# Nanobody design against the TonB C-terminal region

The target is the TonB protein C-terminal region from Roseivirga pacifica.

Target sequence: MRLHIMFFLLVFIAASCKHSPPQTKNVRVHTSLPPHYPGGTAAWHNHVRSIIYRPKVDGRIYTGVVFLNFLVKTDSTVSDTQVVRGIHPTYDSLAVSILASSGPWVPATEKGQPVDARQAIRIVFPRLK

Starting nanobody, numbered sequentially along the chain: EVQLVESGGGLVQPGGSLRLSCAASGVDFDYFEMGWFRQAPGKGREFVATHIDEGGEYRTNYADSVKGRFTISRDNAGNSVYLQMNSLRAEDTAVYYCLFRDLSFITNPEVYDYWGQGTQVTVSS

Co-folded model of the target and the binder:
């Protein structure tokens, strides 16, 4: 039976120089993995979009980016959120609350074990178009 | 779901021009990078050009081998990026891939990268 040859050919064809996207999204299992949001970009922006708005403060609407640093705990919760760079206290508070209501997060791992680890994100308040 | 569709590849003579397009769908945010990489057969992926948007402040960046010949541009309304390729050379022959990178997350940017399936550019006399 030529099963081994068929497996080699299938693997070669599947892994060969076909013009497929690169495998840069290959999440490998190793001794240390950082924390991340399940569902990636789509899930995160759906969460933000469902909450975010630009409050009018003293007749002004602000634009810009709020930079947050926070801890992802082994229980998948967010804690110890710090505003690294803000645009206005009202907007900064909204950004913090958007993050606080997010989750559950996938914790970091070290040697296959969950660990607390920090993450940083941007919350963008866009210009009017 | 972020999805990318490249177009505009083809066969062209040396000295000719092509315009590549990459349409992104599922993108509704202002902090991202879009650009182009290329890969010739048997070689690694090579950076070509990027357009980086950081909350309305943008930068463009080009590989030295394409500066002055290629121009990257973007259409915010359609979340599309274009690569105008002029004065094409045989060395520009490759599959061109569109990249979209979500810059909302500062760590693990590779998890938040999206790639198109590629469009072939062949420069041959």
């Amino acid at each position: 039976m030529r099963l081994h040859i068929m497996f080699f050919l299938l693997v070669f064809i599947a892994a060969s120089c076909k013009h497929s996207p690169p495998q840069t999204k290959n999440v490998r299992v190793h001794t240390s993995l950082p924390p991340h949001y399940p569902g990636g970009t789509a899930a995160w922006h759906n969460h933000v979009r469902s909450i975010i708005y630009r409050p009018k403060v003293d007749g002004r609407i602000y634009t810009g980016v709020v930079f947050l640093n926070f801890l992802v705990k082994t229980d998948s919760t967010v804690s110890d959120t710090q505003v690294v760079r803000g645009i206005h206290p009202t907007y900064d508070s909204l950004a913090v609350s958007i993050l606080a209501s997010s989750g559950p997060w996938v914790p970091a791992t070290e040697k296959g074990q969950p660990v607390d680890a920090r993450q940083a994100i941007r919350i963008v308040f866009p210009r009017l178009k | 779901e972020v999805q990318l569709v490249e177009s505009g590849g083809g066969l062209v003579q040396p000295g000719g021009s092509l315009r590549l397009s990459c349409a992104a769908s599922g993108v509704d945010f202002d902090y991202f990078e879009m650009g182009w990489f290329r890969q010739a057969p048997g070689k690694g992926r090579e950076f070509v050009a990027t357009h980086i948007d950081e909350g309305g402040e943008y930068r463009t960046n080009y590989a030295d081998s394409v500066k002055g010949r290629f121009t990257i541009s973007r259409d915010n309304a359609g979340n599309s990026v274009y690569l105008q390729m002029n004065s094409l050379r045989a060395e520009d022959t490759a599959v061109y891939y569109c990249l979209f990178r979500d810059l909302s997350f500062i760590t693990n940017p590779e998890v938040y990268d999206y790639w198109g399936q590629g469009t072939q550019v062949t420069v041959s006399s």

All structures and outcomes here are computed rather than measured, and real binding may differ.

## Trial 1: Y31Q and F105L

In the starting binder, the first parent, Tyr31 of CDR1 rests against target Val65, Arg122 and Val124, and Phe105 of CDR3 against target Tyr37, Trp44 and Ile121. For predicted binding, Y31Q with F105L is very harmful, and neither is kept.

The variant cannot be placed reliably on the target. Removing both rings probably leaves largely nonpolar surfaces poorly covered, though the effects of the two substitutions cannot be separated.

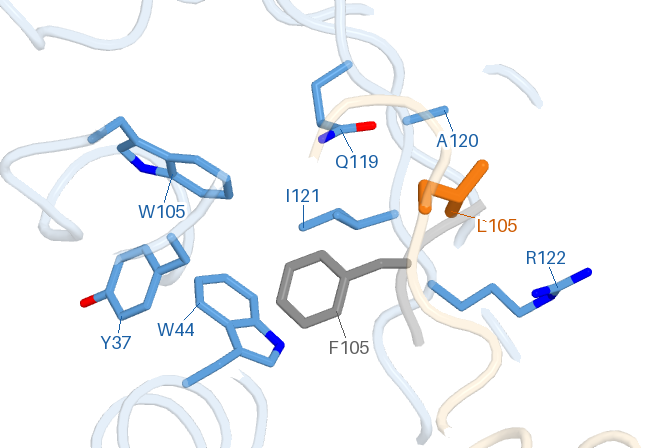
F105L laid onto the parent's pose, with the old side chain gray, the new one orange and target residues, including Tyr37, Trp44 and Ile121, blue. Throughout, dashed lines are the polar contacts of just the one model drawn; the text follows the consensus of the predictions, so the two can differ.

## Trial 2: Y31T and Y114T

Threonine replaces both binder Tyr31, on target Val65, Arg122 and Val124, and CDR3's Tyr114, on target Thr41. Together these changes increase predicted affinity, and the variant becomes the parent.

Thr31 reaches only target Val124, and Thr114 has no lasting contact. The binder shifts, however: its Asp28 gains a backbone hydrogen bond to target Arg49, its Asp30 meets target Val124, and its Phe105 meets target Thr41. This new seating may outweigh the lost aromatic packing.

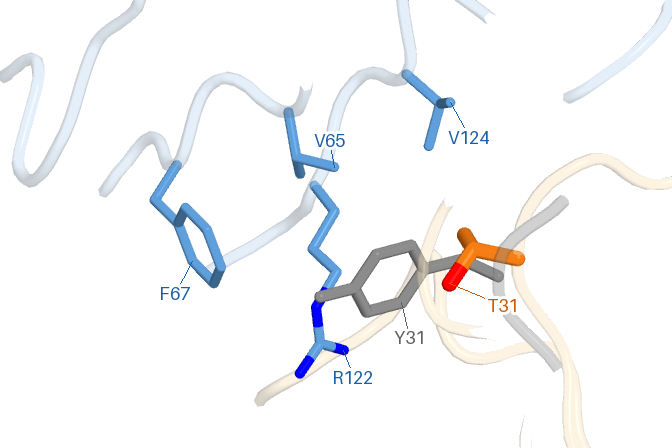
Y31T beside target Val65, Arg122 and Val124.

## Trial 3: V27L and D30G

In CDR1, Val27 has no regular partner, while Asp30 lies against target Val124 and Pro126. The computed effect of V27L and D30G on binding is strongly detrimental, so the parent stays.

No dependable bound arrangement emerges. Glycine removes a contacting side chain and may loosen the loop, and the larger leucine could disturb it from within.

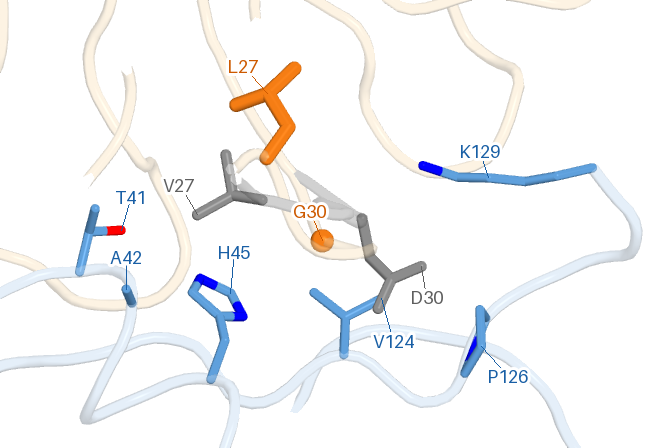
D30G and V27L laid onto the parent's pose, with target His45, Val124 and Pro126.

## Trial 4: G55D and V111F

Gly55 in CDR2 only grazes target Val124 and Arg127, as Val111 in CDR3 does target Pro34 and His36. The binder carrying G55D and V111F is predicted to outperform the parent in binding, and replaces it.

Asp55 packs against target Val124, Pro126 and Arg127, with hydrogen bonds to Arg127 that involve the backbone of each residue. Phe111 settles onto target Pro34 and His36, rings well suited to an aromatic partner. Firming up these marginal contacts plausibly compensates for a shift that breaks the salt bridge from binder Glu54 to target Arg122.

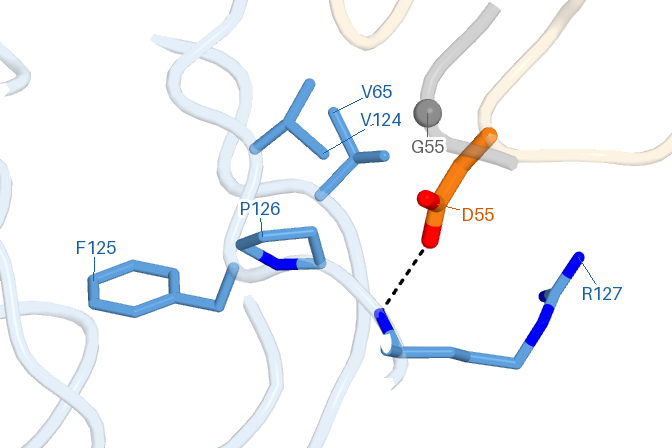
G55D beside target Val124, Pro126 and Arg127.

## Trial 5: F29R and F105D

Phe29 in CDR1 leans on target His45, and binder Phe105 on Thr41 and Trp44 of the same helical region. F29R with F105D severely compromises expected affinity, and both are dropped.

The new contacts are unknown because the complex is too uncertain. Both substitutions put a charge where a ring was packed, and aspartate is probably costly to shield from water beside target Trp44.

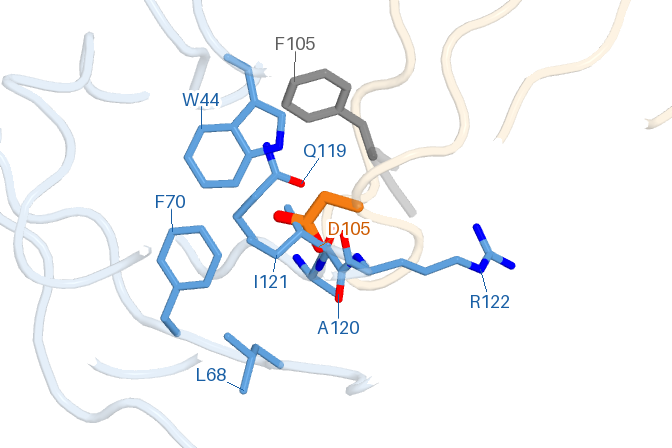
F105D laid onto the parent's pose, near target Trp44 and Ile121.

## Trial 6: F105Y and I106L

Binder Phe105 touches target Thr41 and Trp44. Its neighbor Ile106 covers target strand residues Phe67, Ala120, Ile121 and Arg122 and pairs backbones with Ala120. Predicted affinity for the F105Y and I106L variant goes down, and the parent is retained.

Tyr105 contacts target Trp44 and Ile121, and Leu106 keeps all of isoleucine's partners. As the binder moves, its Thr107 gains a backbone hydrogen bond to target Gln119, but its Asp30 and Tyr112 leave target Pro126 and Gly40, respectively. The fit may be close enough for an added hydroxyl or different branching to displace other contacts.

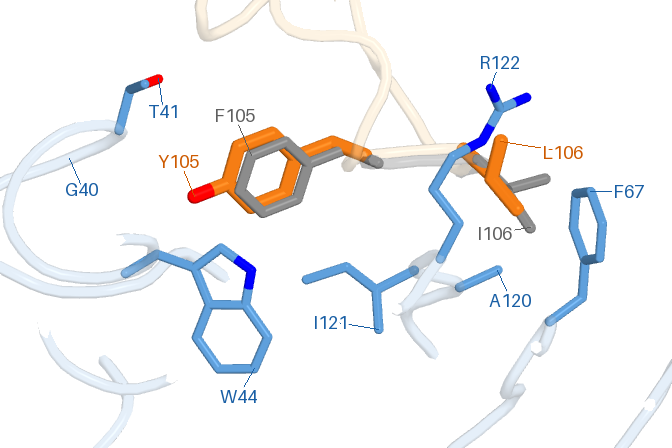
I106L and F105Y among target Trp44, Phe67, Ala120 and Ile121.

## Trial 7: G56Y and F111S

Gly56 in CDR2 brushes target Arg127, while binder Phe111 lies on target Pro34 and His36. For modelled binding, G56Y with F111S is highly damaging, and neither is carried forward.

Tyr56 finds no stable partner, and Ser111 only skims target Pro34. The binder also shifts, costing its Asp30, Asp55 and Phe105 some packing. Serine is likely too small and polar to replace the ring, and the tyrosine appears to offer nothing in return.

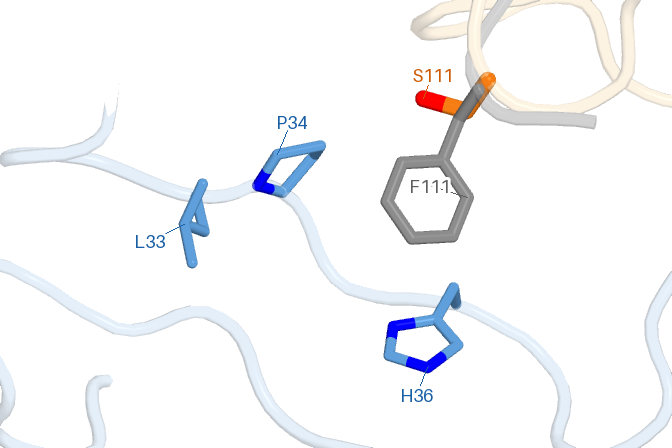
F111S beside target Leu33, Pro34 and His36.

## Trial 8: G56F and F111V

The same binder positions change: Gly56, at the edge of target Arg127, and Phe111, on target Pro34 and His36. G56F with F111V greatly decreases predicted affinity, leaving the parent in place.

Phe56 meets target Gly64, and Val111 holds target Pro34 but not His36. The repositioned binder gains contacts, including the salt bridge from its Glu54 to target Arg122, but loses others, including the hydrogen bond from its Asp102 to target Thr41. Trials 7 and 8 each add a ring at 56 and remove one at 111, so either change could be responsible.

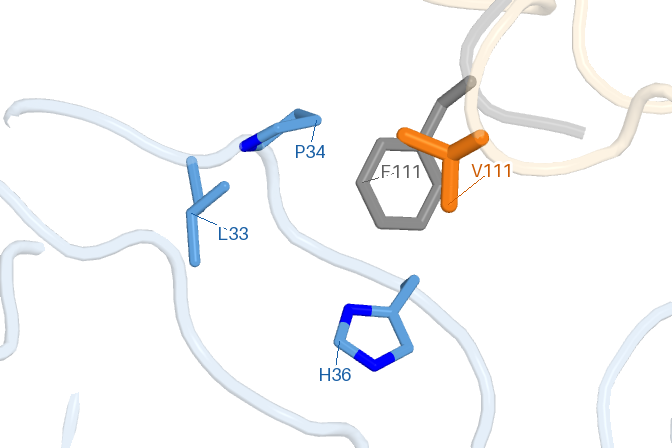
F111V beside target Leu33, Pro34 and His36.

## Trial 9: T31Y and G56R

Binder Thr31 touches target Val124, and binder Gly56 makes only glancing contact with target Arg127. The predicted effect of T31Y and G56R on binding is favorable, and this variant is the new parent.

The restored Tyr31 again covers target Val65, Arg122 and Val124. Arg56 hydrogen-bonds to the backbone of target Arg127 and Leu128 and lies along Arg127 and Lys129. Arginine's reach and its ability to donate hydrogen bonds suit an exposed loop backbone. Together these gains seem to outweigh both the nearby positive charge of target Arg127 and a shift that reduces packing by binder Asp30 and Asp55.

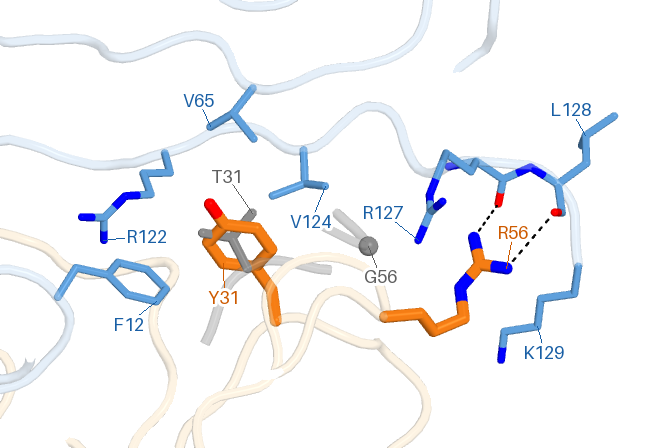
G56R and T31Y with target Val65, Arg122, Val124, Arg127, Leu128 and Lys129.

## Trial 10: R101H and Y112W

In CDR3, Arg101 has no consistent target contact, whereas Tyr112 sits against target His36 and Gly40 and hydrogen-bonds to the backbone of Tyr37. R101H with Y112W badly compromises computed affinity and is not kept.

The variant has no well-defined position on the target. Tryptophan is bulkier than tyrosine and lacks its hydroxyl, so it may fit poorly. Arg101 might also help to shape CDR3.

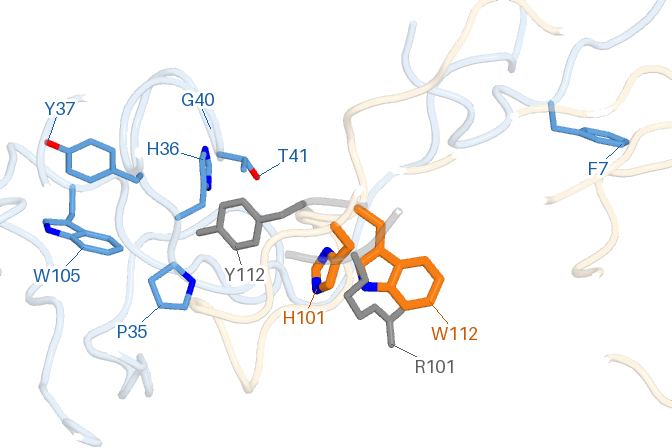
Y112W and R101H near target His36, Tyr37 and Gly40.

## Trial 11: E54R and L103P

Glu54 in CDR2 has no steady partner in this parent, and the backbone of Leu103 in CDR3 hydrogen-bonds to target Arg122. Predicted affinity for the E54R and L103P variant falls sharply, so the parent stands.

Pro103 preserves the hydrogen bond, and Arg54 just reaches target Val65. In the altered pose, binder Tyr31 loses target Val65, and binder Arg56 loses its packing and hydrogen bond with target Arg127. The charge reversal near a basic surface, or proline's constraint on the loop, could drive this movement.

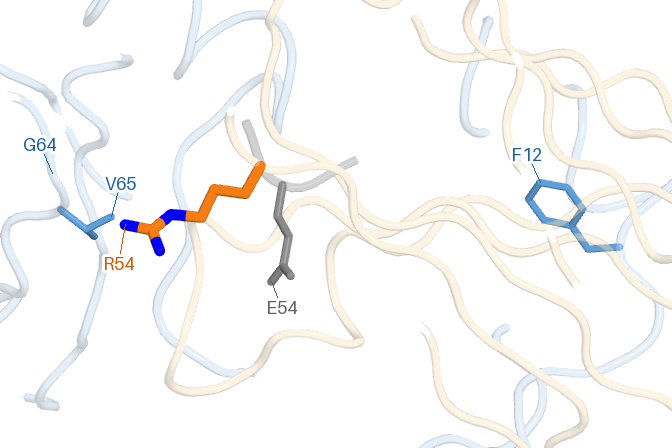
E54R beside target Phe12, Gly64 and Val65.

## Trial 12: Y112A and D113L

Binder Tyr112 engages target His36, Gly40 and the Tyr37 backbone, while its neighbor Asp113 makes no persistent contact. Y112A with D113L is expected to be very harmful to binding, and both are discarded.

Ala112 only grazes target Thr41, and Leu113 finds no partner. With the binder displaced, its Thr107 trades packing for a hydrogen bond at target Gln119 and loses backbone pairing with target Ala120. Loss of the tyrosine's contacts is the simplest explanation, although the substitution at 113 may contribute.

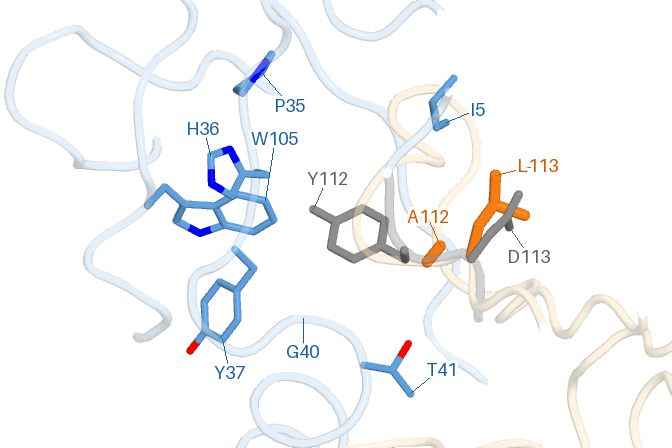
Y112A and D113L near target His36, Tyr37, Gly40 and Thr41.

## Trial 13: R56Q and R101F

Binder Arg56 holds the target's terminal Arg127, Leu128 and Lys129, while binder Arg101 has no regular target partner. R56Q with R101F greatly decreases modelled affinity, and the parent is unchanged.

No trustworthy complex is predicted. The shorter glutamine may not reach the target backbone, but earlier parents manage with glycine at 56, so a structural role for Arg101 is also plausible, as in trial 10.

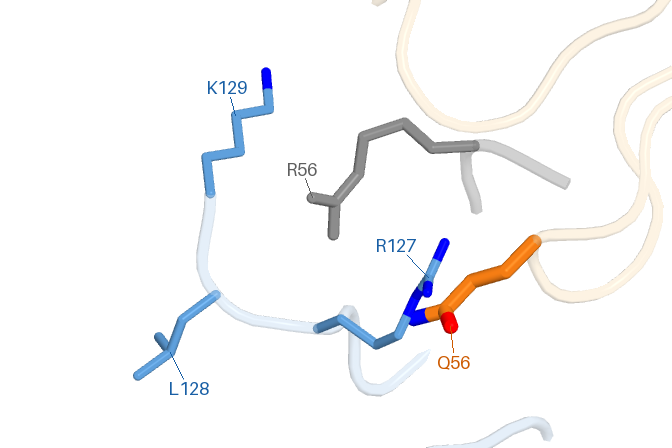
R56Q laid onto the parent's pose, beside target Arg127, Leu128 and Lys129.

## Trial 14: R56N and D102Q

Binder Arg56 contacts target Arg127 through Lys129. Asp102 in CDR3 rests on target Thr41 and hydrogen-bonds to both it and His45. The expected effect of R56N and D102Q on binding is severely detrimental, and neither is adopted.

The binder's placement becomes uncertain. Asparagine has much less reach than arginine, while glutamine is longer than aspartate and uncharged, so hydrogen bonds may be lost at both sites.

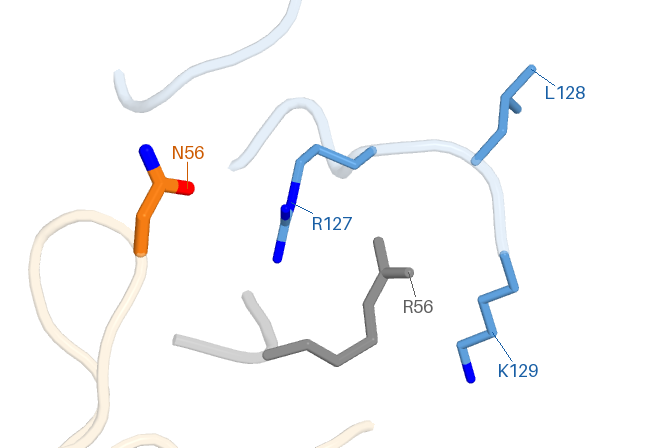
R56N laid onto the parent's pose, beside target Arg127, Leu128 and Lys129.

## Trial 15: F29N and D102T

Binder Phe29 packs against target Thr41 and His45, the residues to which binder Asp102 hydrogen-bonds. F29N with D102T heavily compromises predicted affinity, and the parent remains.

The complex is too poorly defined to assign new contacts. Losing the ring and the carboxylate together probably undermines the hold on this target helix.

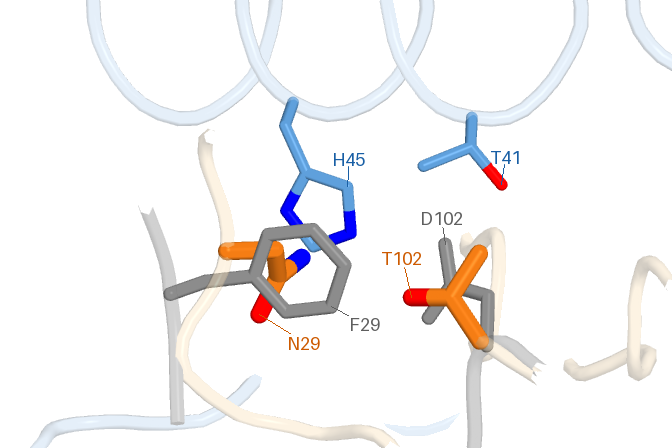
F29N and D102T laid onto the parent's pose, beside target Thr41 and His45.

## The best design

The best design is the variant from trial 9: EVQLVESGGGLVQPGGSLRLSCAASGVDFDYFEMGWFRQAPGKGREFVATHIDEDREYRTNYADSVKGRFTISRDNAGNSVYLQMNSLRAEDTAVYYCLFRDLSFITNPEFYDTWGQGTQVTVSS

It carries G55D, G56R, V111F and Y114T, with position 31 back at tyrosine. Its predicted binding is far better than that of the starting nanobody, and its interface is modelled with confidence.

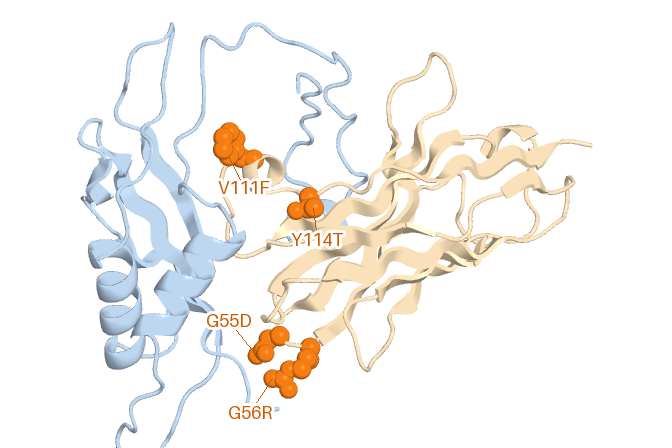
The whole final complex, with the target pale blue, the binder pale orange and side chains that differ from the start as orange spheres.

## What this target wants from a binder

The predictions favor a CDR3 whose backbone, at Leu103, Ser104, Ile106 and Thr107, hydrogen-bonds along the target strand from Ala120 to Arg122. Because substitutions come in pairs, individual side-chain preferences are inferences. Binder Phe105 and Ile106 supply nonpolar shapes that suit target Trp44, Phe67 and Ile121. Target Thr41 and His45 are best served by a ring at binder position 29 and a short carboxylate at 102, and the target loop from Pro34 to Gly40 by binder Phe111 and Tyr112.

At the target's C-terminal tail, the predictions favor binder Asp55 and Arg56, which can hydrogen-bond to exposed backbone. Binder Tyr31 covers target Val65, Arg122 and Val124, although threonine is tolerated there, and position 114 needs no ring.

The predictions disfavor variants that put charges at binder positions 29 and 105, make even conservative changes at 105 and 106, or shrink 111 while adding a ring at 56. They also disfavor those that replace Asp102 or Tyr112, or that introduce Gly30, Arg54 or Pro103. Binder Arg101 is safest left alone despite its lack of steady contact, since both variants that change it are predicted to bind far more weakly.